Substitutions in a minibinder against a Trebonia aldolase/citrate lyase family protein

The target, an aldolase/citrate lyase family protein from Trebonia sp. (possibly just one domain): MDSEYRPRRTCMSVPASSERFLAKARELAADEVMLDLEDSVAPAAKDTARDLAVGALKAGGWDGRLVAVRINGASTPWAYKDVIAVVEGAPGAVDSLVLPKVTSPSAVSWLDLLLGQAEQVAGLPPGA

The starting 63-residue minibinder: MKIIAELYDADDRVRARAVLDRPADAKTFNVAPGRNKKGRPVLLILPRTPGGEFEFDEIPLEQ

Predicted structure:
Amino acid sequence: MDSEYRPRRTCMSVPASSERFLAKARELAADEVMLDLEDSVAPAAKDTARDLAVGALKAGGWDGRLVAVRINGASTPWAYKDVIAVVEGAPGAVDSLVLPKVTSPSAVSWLDLLLGQAEQVAGLPPGA
Amino acid sequence: MKIIAELYDADDRVRARAVLDRPADAKTFNVAPGRNKKGRPVLLILPRTPGGEFEFDEIPLEQ
């Protein structure tokens, strides 16, 4: 049943460890989709989720929506791999990276620098 | 790509999100250590320029 109070802008969060939810997310009428590598993904599944997210991004089907990927926190050993794999593996497919649990500006500066390097390798304009 | 920074409160709930233009340096946003009006250390997300809109909040660094 539709609600008259439906948000004007909606974001659907999808655990990237689930091929079923990734496939389902393409069918949903949301303004934005966030592929989550972080809170909804168990540590043992983080490498697999990264690969599944990249595969889903490469496959397309996200037209007309903003696509975000929530990477793992800057202090984790997964974070840099998440950035590289998403940007270089699916160039142009992602509008935003979400950095969770920011506690200092150095984490944002780190991500900005790494993202720029990955964009350069992927042939993307800086900040595209 | 844009960077979205999520800041969490002491209960691990997202308290604030800042959508950051790039480059995410001192010209585009302020995420800086500071003190609230009670003098406690916090992280601040502040608008960089007049006319720019960021989600603004403060997150305690310690009690």

The site includes a target strand (S96 to L99), the following loop (P100 to S104) and a helix running from P105 to E119. The binder's first strand pairs with the target strand through backbone hydrogen bonds, while its side chains reach the helix and target R70. All structures here are modeled, and the effects on binding are estimates that no experiment has tested.

Each trial starts from the running best and is compared with it. Substitutions are always in the binder, and the residues they contact belong to the target.

Trial 1 is R22L. The loop arginine forms salt bridges with D112 and E119, hydrogen bonds to the D112 backbone and lies against L115 and G127. Predicted affinity falls, and the variant cannot be placed reliably. Leucine is greasy enough for L115 but presumably leaves the acidic side chains without a partner.

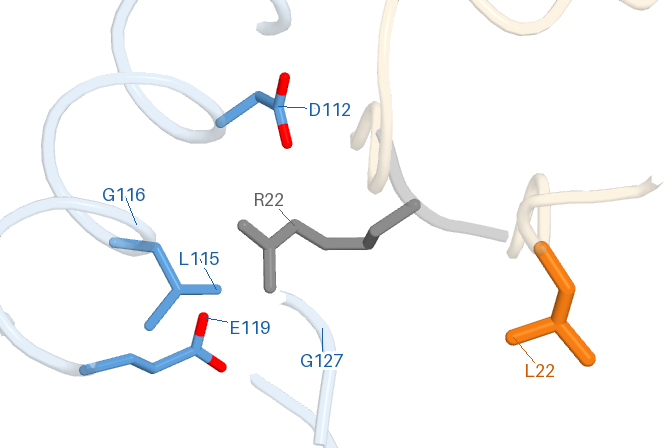
R22L on the earlier pose near D112, L115 and E119, with the old side chain gray, the new one orange and target residues blue. In every panel, a dashed line is a polar contact in that particular model; a bond that most other predictions lack is treated as absent in the text.

Trial 2 combines Y8F, L20E and P23E. Y8 rests on P100 and K101, L20 contacts V108, and P23 grazes D112. Predicted binding is weaker, with no dependable docking. Glutamates beside hydrophobic V108 and acidic D112 are plausible liabilities, though the three effects cannot be separated.

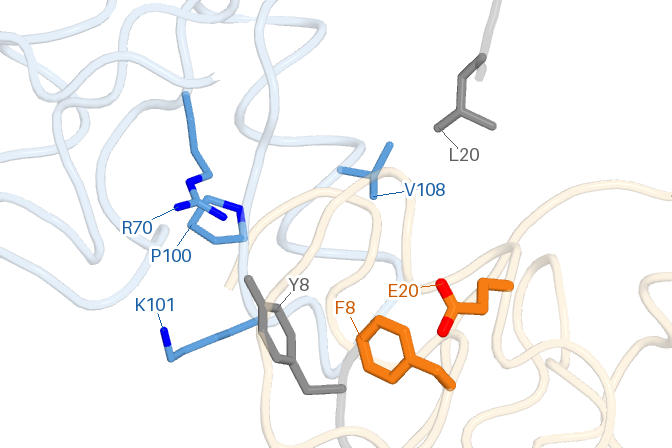
Y8F and L20E on the earlier pose, with R70, P100, K101 and V108.

Trial 3 makes A5S, where a first-strand alanine lightly touches L99, V102 and V108. Predicted affinity drops and the binder's position becomes uncertain. A hydroxyl probably sits poorly among these nonpolar side chains, which offer it no hydrogen bond.

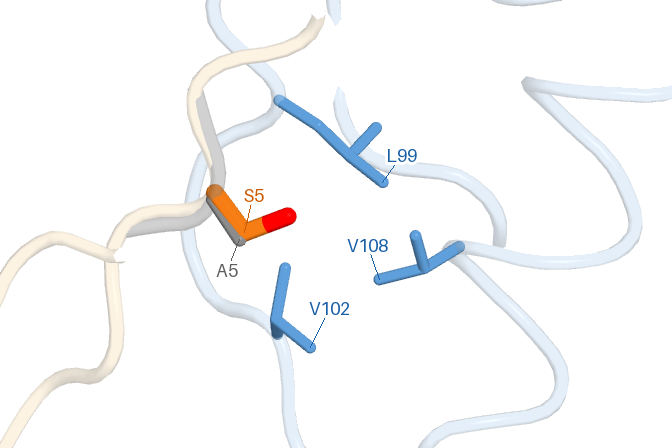
A5S beside L99, V102 and V108.

Trial 4 brings I3Q, L20I and L61I. I3 lies against L111, D112 and L115, L20 meets V108, and L61 has no consistent contact. The result is weaker predicted binding and an unresolved placement. Putting a polar amide against the helix leucines is my main suspect, but it is not tested alone.

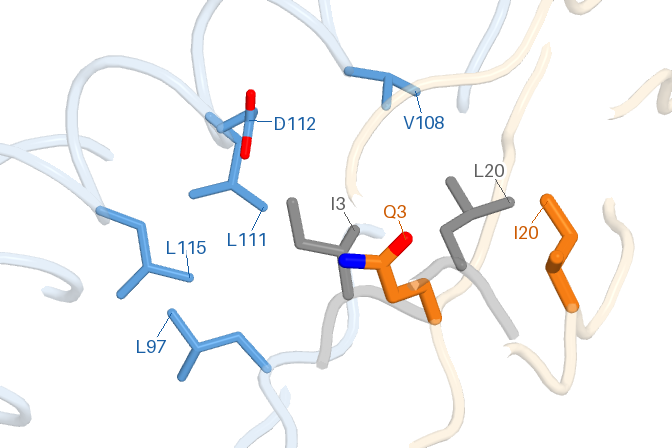
I3Q and L20I on the earlier pose, near V108, L111, D112 and L115.

Trial 5 is G51D, at a loop glycine with no lasting target contact. Predicted affinity falls, and no trustworthy arrangement emerges. Contacts do not explain this, although the loop may need glycine's backbone freedom.

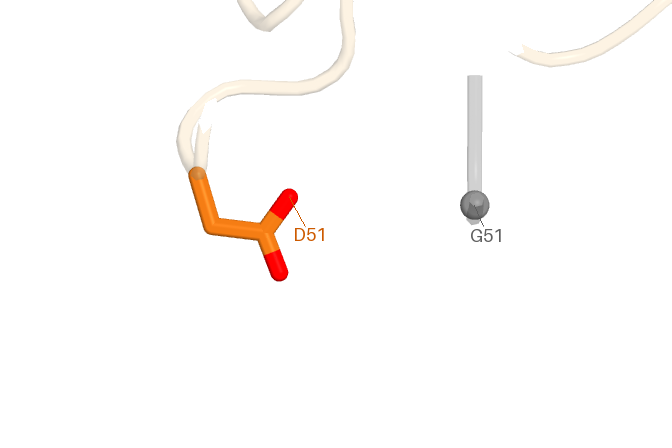
G51D on the earlier pose, with no target residue close enough to draw.

Trial 6 pairs L7E with R22K. L7 leans on V102, and R22 bridges D112 and E119. Binding is predicted to be weaker, and the docking is uncertain. Lysine keeps the charge but lacks arginine's broad hydrogen-bonding head, while glutamate is a poor neighbor for valine. Either could be responsible.

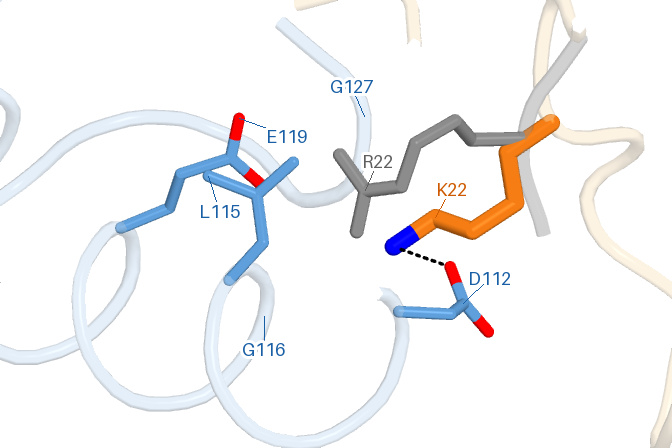
R22K near D112, L115 and E119.

Trial 7 tries A5W and L20I, replacing the alanine near L99, V102 and V108 and the leucine on V108. Predicted affinity declines, leaving no reliable complex to inspect. Tryptophan may be too bulky so close to the paired strands, though L20I could contribute.

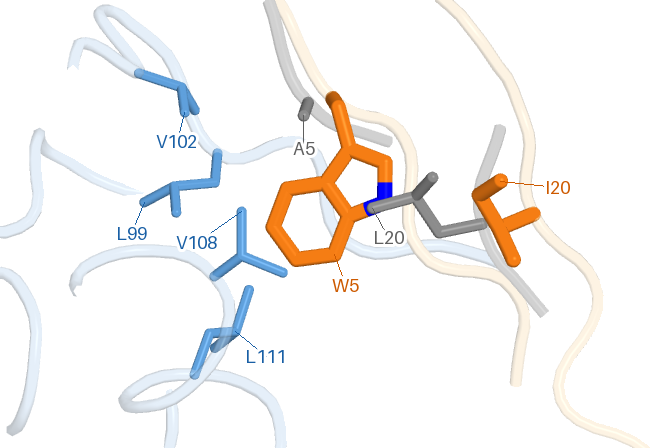
A5W and L20I with L99, V102, V108 and L111.

Trial 8 is L43T, at a fourth-strand leucine that contacts T103. Predicted affinity rises, and this becomes the running best. T43 has no persistent target contact, and the binder shifts on the site. Threonine suits strands, and its smaller size may allow a better seating, but no contact of its own explains the gain.

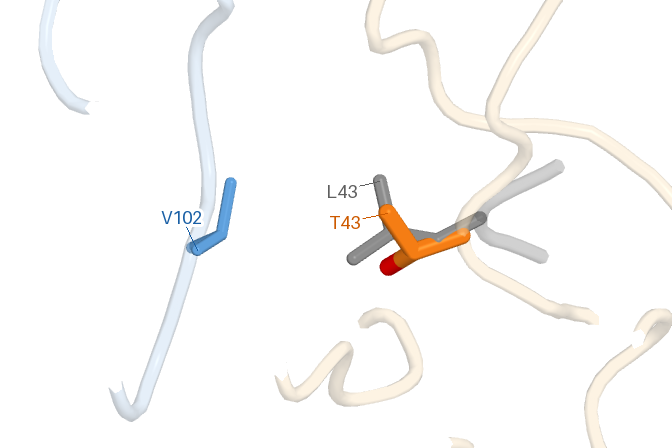
L43T near V102, with the old binder laid onto the new pose.

Trial 9 combines P47R, R48K and F54Y, in the fourth and fifth strands. None of the old residues holds a regular target contact. Predicted binding is much stronger, and all three are carried forward. The binder shifts again: K48 forms a salt bridge with D112, and Y54 lies on V108 and D112 while its backbone hydrogen bonds to S109. R47 makes no stable contact. Binder E53 gains a hydrogen bond to S109, and binder M1 and Y8 gain backbone bonds to G127 and V102, while binder A24 leaves D112 and F29 leaves P105. Fuller coverage of the helix probably helps, but no single substitution can take the credit.

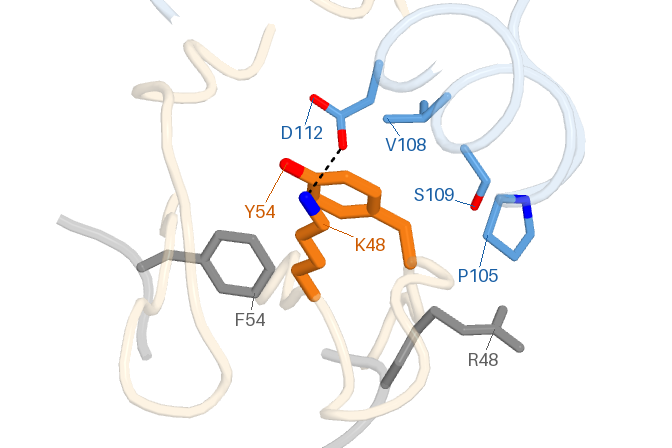
F54Y and R48K near V108, S109 and D112, with the old binder laid onto the new pose.

Trial 10 makes Y8K and F56Q. Y8 now rests on K101 and bonds to the V102 backbone, and fifth-strand F56 covers V102, S104, P105 and V108. Predicted affinity falls sharply, and the model cannot settle on a placement. Removing the ring from that largely nonpolar patch is a likely cost, though Y8K may share the blame.

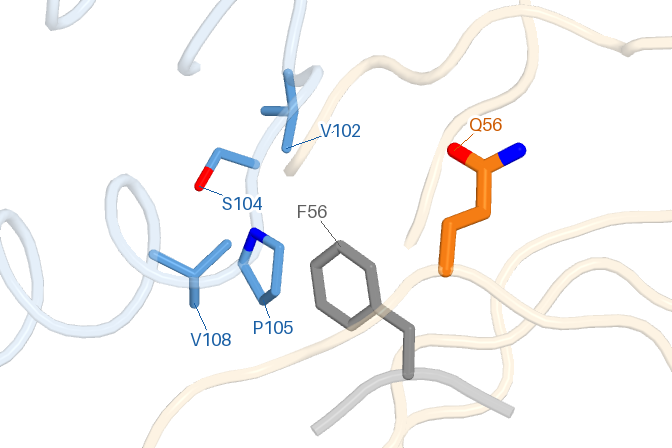
F56Q with V102, S104, P105 and V108.

Trial 11 pairs Y8K with P23R, changing the tyrosine on K101 and a proline that brushes P126 and G127. Predicted binding weakens. K8 keeps the K101 contact and the V102 backbone bond but brings positive charges together, and R23 only skims the target's M1. Binder L46 reaches V108 as F56 leaves it, and binder M1 loses D95. Repulsion or the loss of proline's rigidity could be at work.

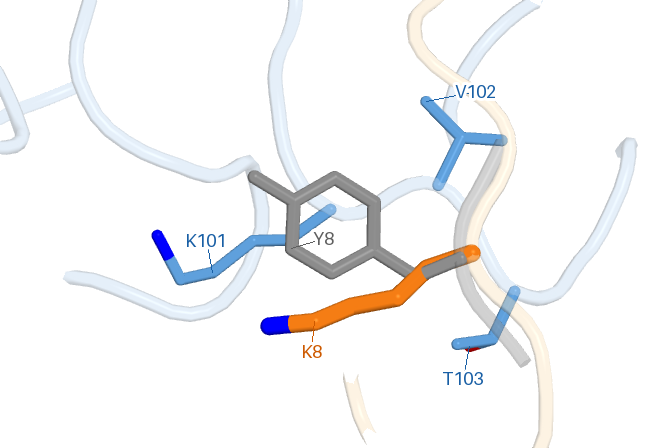
Y8K beside K101, V102 and T103.

Trial 12 is E6D with E55Q. E6 forms a salt bridge with R70, contacts V98 and bonds to the backbone of L99, K101 and V102, while E55 just reaches P105. Predicted affinity goes down. D6 keeps the backbone bonds but loses R70 and V98, so aspartate seems too short. Q55 still grazes P105, and binder F56 slips off V102 and V108 as L46 meets V108.

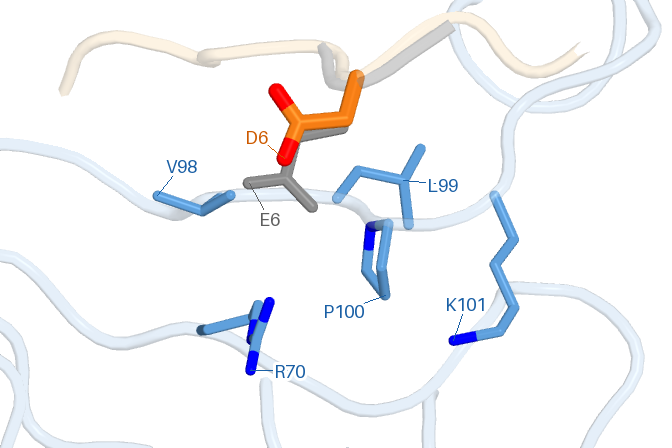
E6D with R70, V98, L99 and K101.

Trial 13 introduces I4V, A16P and P23R. I4 contacts S96 and V98 and pairs with the backbone of L97 and L99. A16, in the second strand, has no regular contact, and P23 brushes P126 and G127. Predicted binding is far weaker. V4 loses only S96, P16 stays off the target, and R23 grazes G127. These modest changes, with a few contacts traded elsewhere, hardly explain the drop. Proline lacks a backbone NH and may disturb the binder's own sheet.

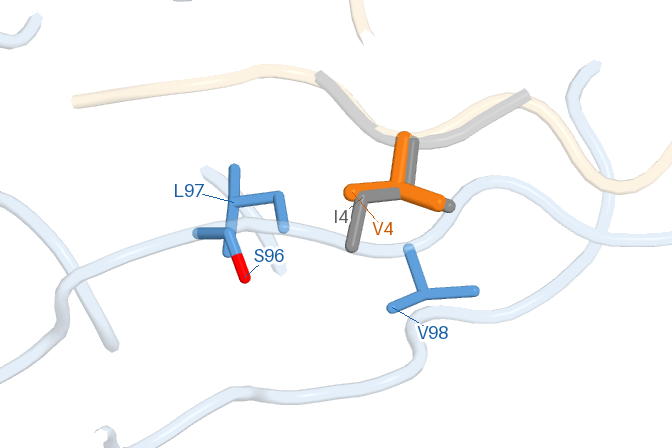
I4V against S96, L97 and V98.

Trial 14 makes M1G, R22W and Y54I. Binder M1 nestles among V87, V94, D95, L97 and L115, R22 bridges D112 and E119, and Y54 lies on V108 and D112. Predicted affinity drops steeply, with no credible docking. Hydrophobic filling, charge pairing and an aromatic surface are removed together, so their separate costs are unknown.

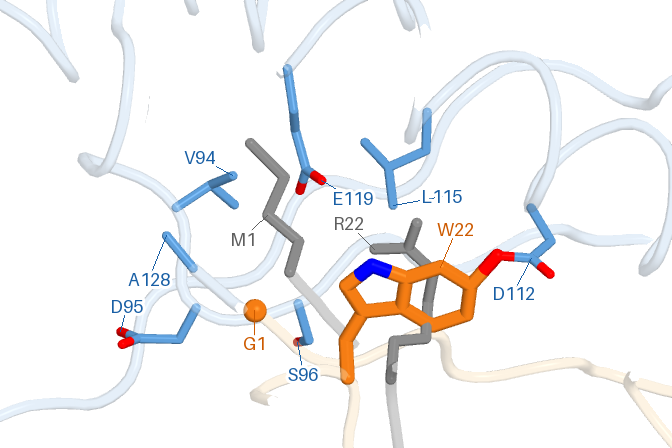
M1G and R22W near V94, D95, D112, L115 and E119.

Trial 15 is F56Y, adding a hydroxyl to the ring on V102, S104, P105 and V108. Predicted binding becomes much weaker. Y56 no longer holds the target, binder L7 and Y8 lose their contacts with V102, and binder M1 loses its bond to G127, although Y8 picks up P100. This substitution stands alone, and it suggests the patch accommodates a polar group badly.

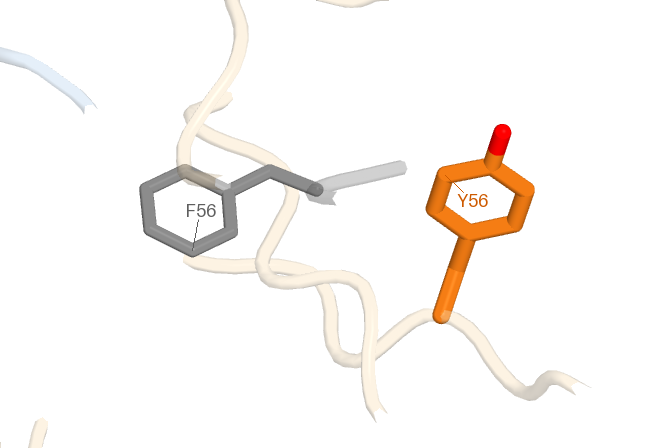
F56Y with the old binder laid onto the new pose and no target residue close enough to draw.

Trial 16 combines A5V and F56Q, at the alanine near L99, V102 and V108 and the ring over the neighboring patch. There is a large fall in predicted affinity. V5 meets V102, but Q56 makes no lasting contact. Binder Y8 trades its V102 backbone bond for contacts with R70 and P100, binder F29 reaches V108, and the K48 salt bridge and M1 bond to G127 disappear. Losing phenylalanine seems the likelier cause.

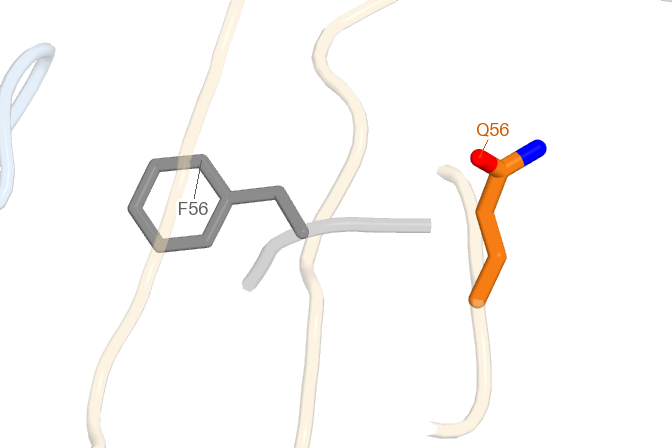
F56Q with the old binder laid onto the new pose and no target residue within drawing range.

Trial 17 puts A5V with Y8K. A5 only lightly touches its nonpolar neighbors, and Y8 rests on K101 and bonds to V102. Predicted binding is stronger, so both join the running best. V5 sits against V102 and V108, and K8 contacts K101 and T103 while keeping the backbone bond. Binder L7 loses V102. Valine plausibly fills space that alanine leaves open, without serine's polarity or tryptophan's bulk. Still, each substitution also appears in variants with weaker predicted binding, and neither is tested alone.

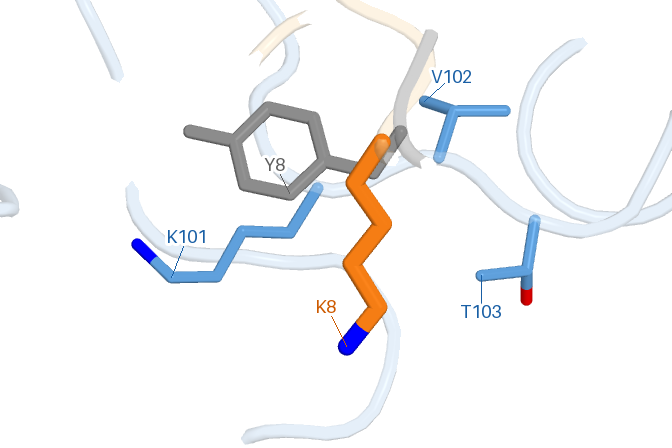
Y8K with K101, V102 and T103.

Trial 18 makes K37Q and E62D, both in loops. K37 skims T103, and E62 has no consistent contact. Predicted affinity rises, and both are kept. Neither new residue holds the target, so the contacts leave this gain unexplained.

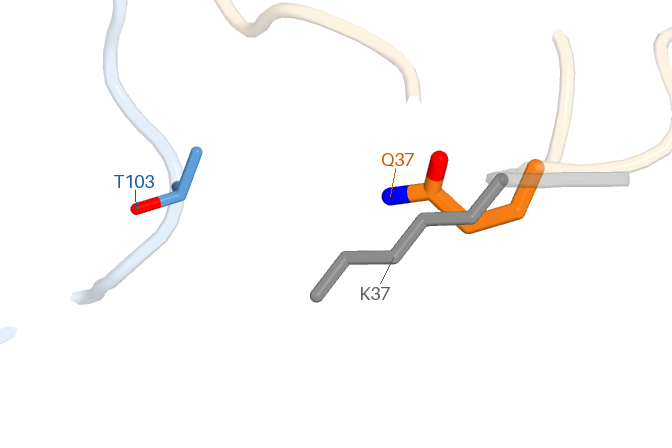
K37Q near T103.

Trial 19 pairs E53L with F56Q. E53 hydrogen bonds to S109, and F56 covers V102, S104, P105 and V108. Predicted binding is weaker, and the running best stands. L53 cannot make that hydrogen bond and merely brushes S109, while Q56 retains only P105. Both losses probably matter.

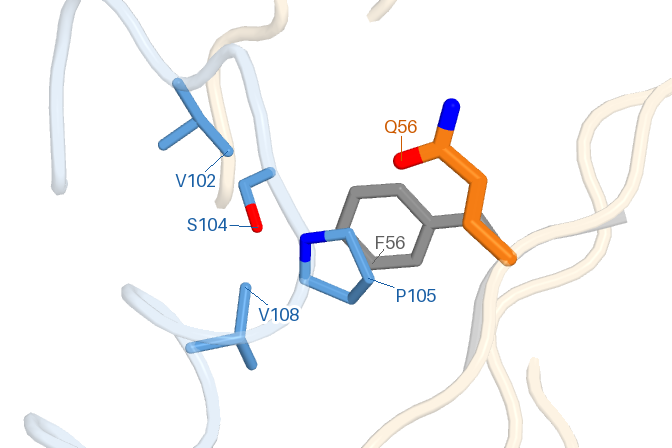
F56Q beside V102, S104, P105 and V108.

The overall best is the design from trial 18, carrying A5V, Y8K, K37Q, L43T, P47R, R48K, F54Y and E62D. Its interface is modeled with confidence, and its predicted binding is much stronger than the starting design's.

Its sequence: MKIIVELKDADDRVRARAVLDRPADAKTFNVAPGRNQKGRPVTLILRKTPGGEYEFDEIPLDQ

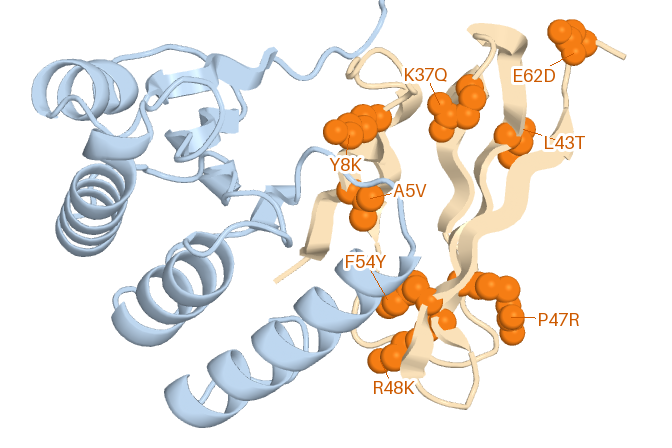
The final complex, with the target pale blue, the binder pale orange and side chains that differ from the start as orange spheres.

For this target, the predictions favor a binder strand that pairs with the backbone from D95 to V102 and presents well-fitted hydrophobic side chains. Binder M1 sits among V87, V94, L97 and L115, I3 against L111 and L115, I4 on V98, and V5 against V102 and V108. Binder position 56 favors phenylalanine over the patch around P105, with Y54 extending the aromatic cover along the helix. Around this core, the favored binder residues are long and charged: E6 for R70, R22 for D112 and E119, K48 for D112, and E53 for S109. Much of this rests on combined substitutions, and the clearest single-substitution evidence at the interface is at positions 5, 22 and 56.

The predictions argue against polar groups at binder positions 3, 5 and 56, a bulky ring at 5, a shorter acid at 6 and replacing R22. They also favor keeping G51, using threonine at 43 and avoiding proline at 16, since residues with no direct contact may still decide how the binder sits.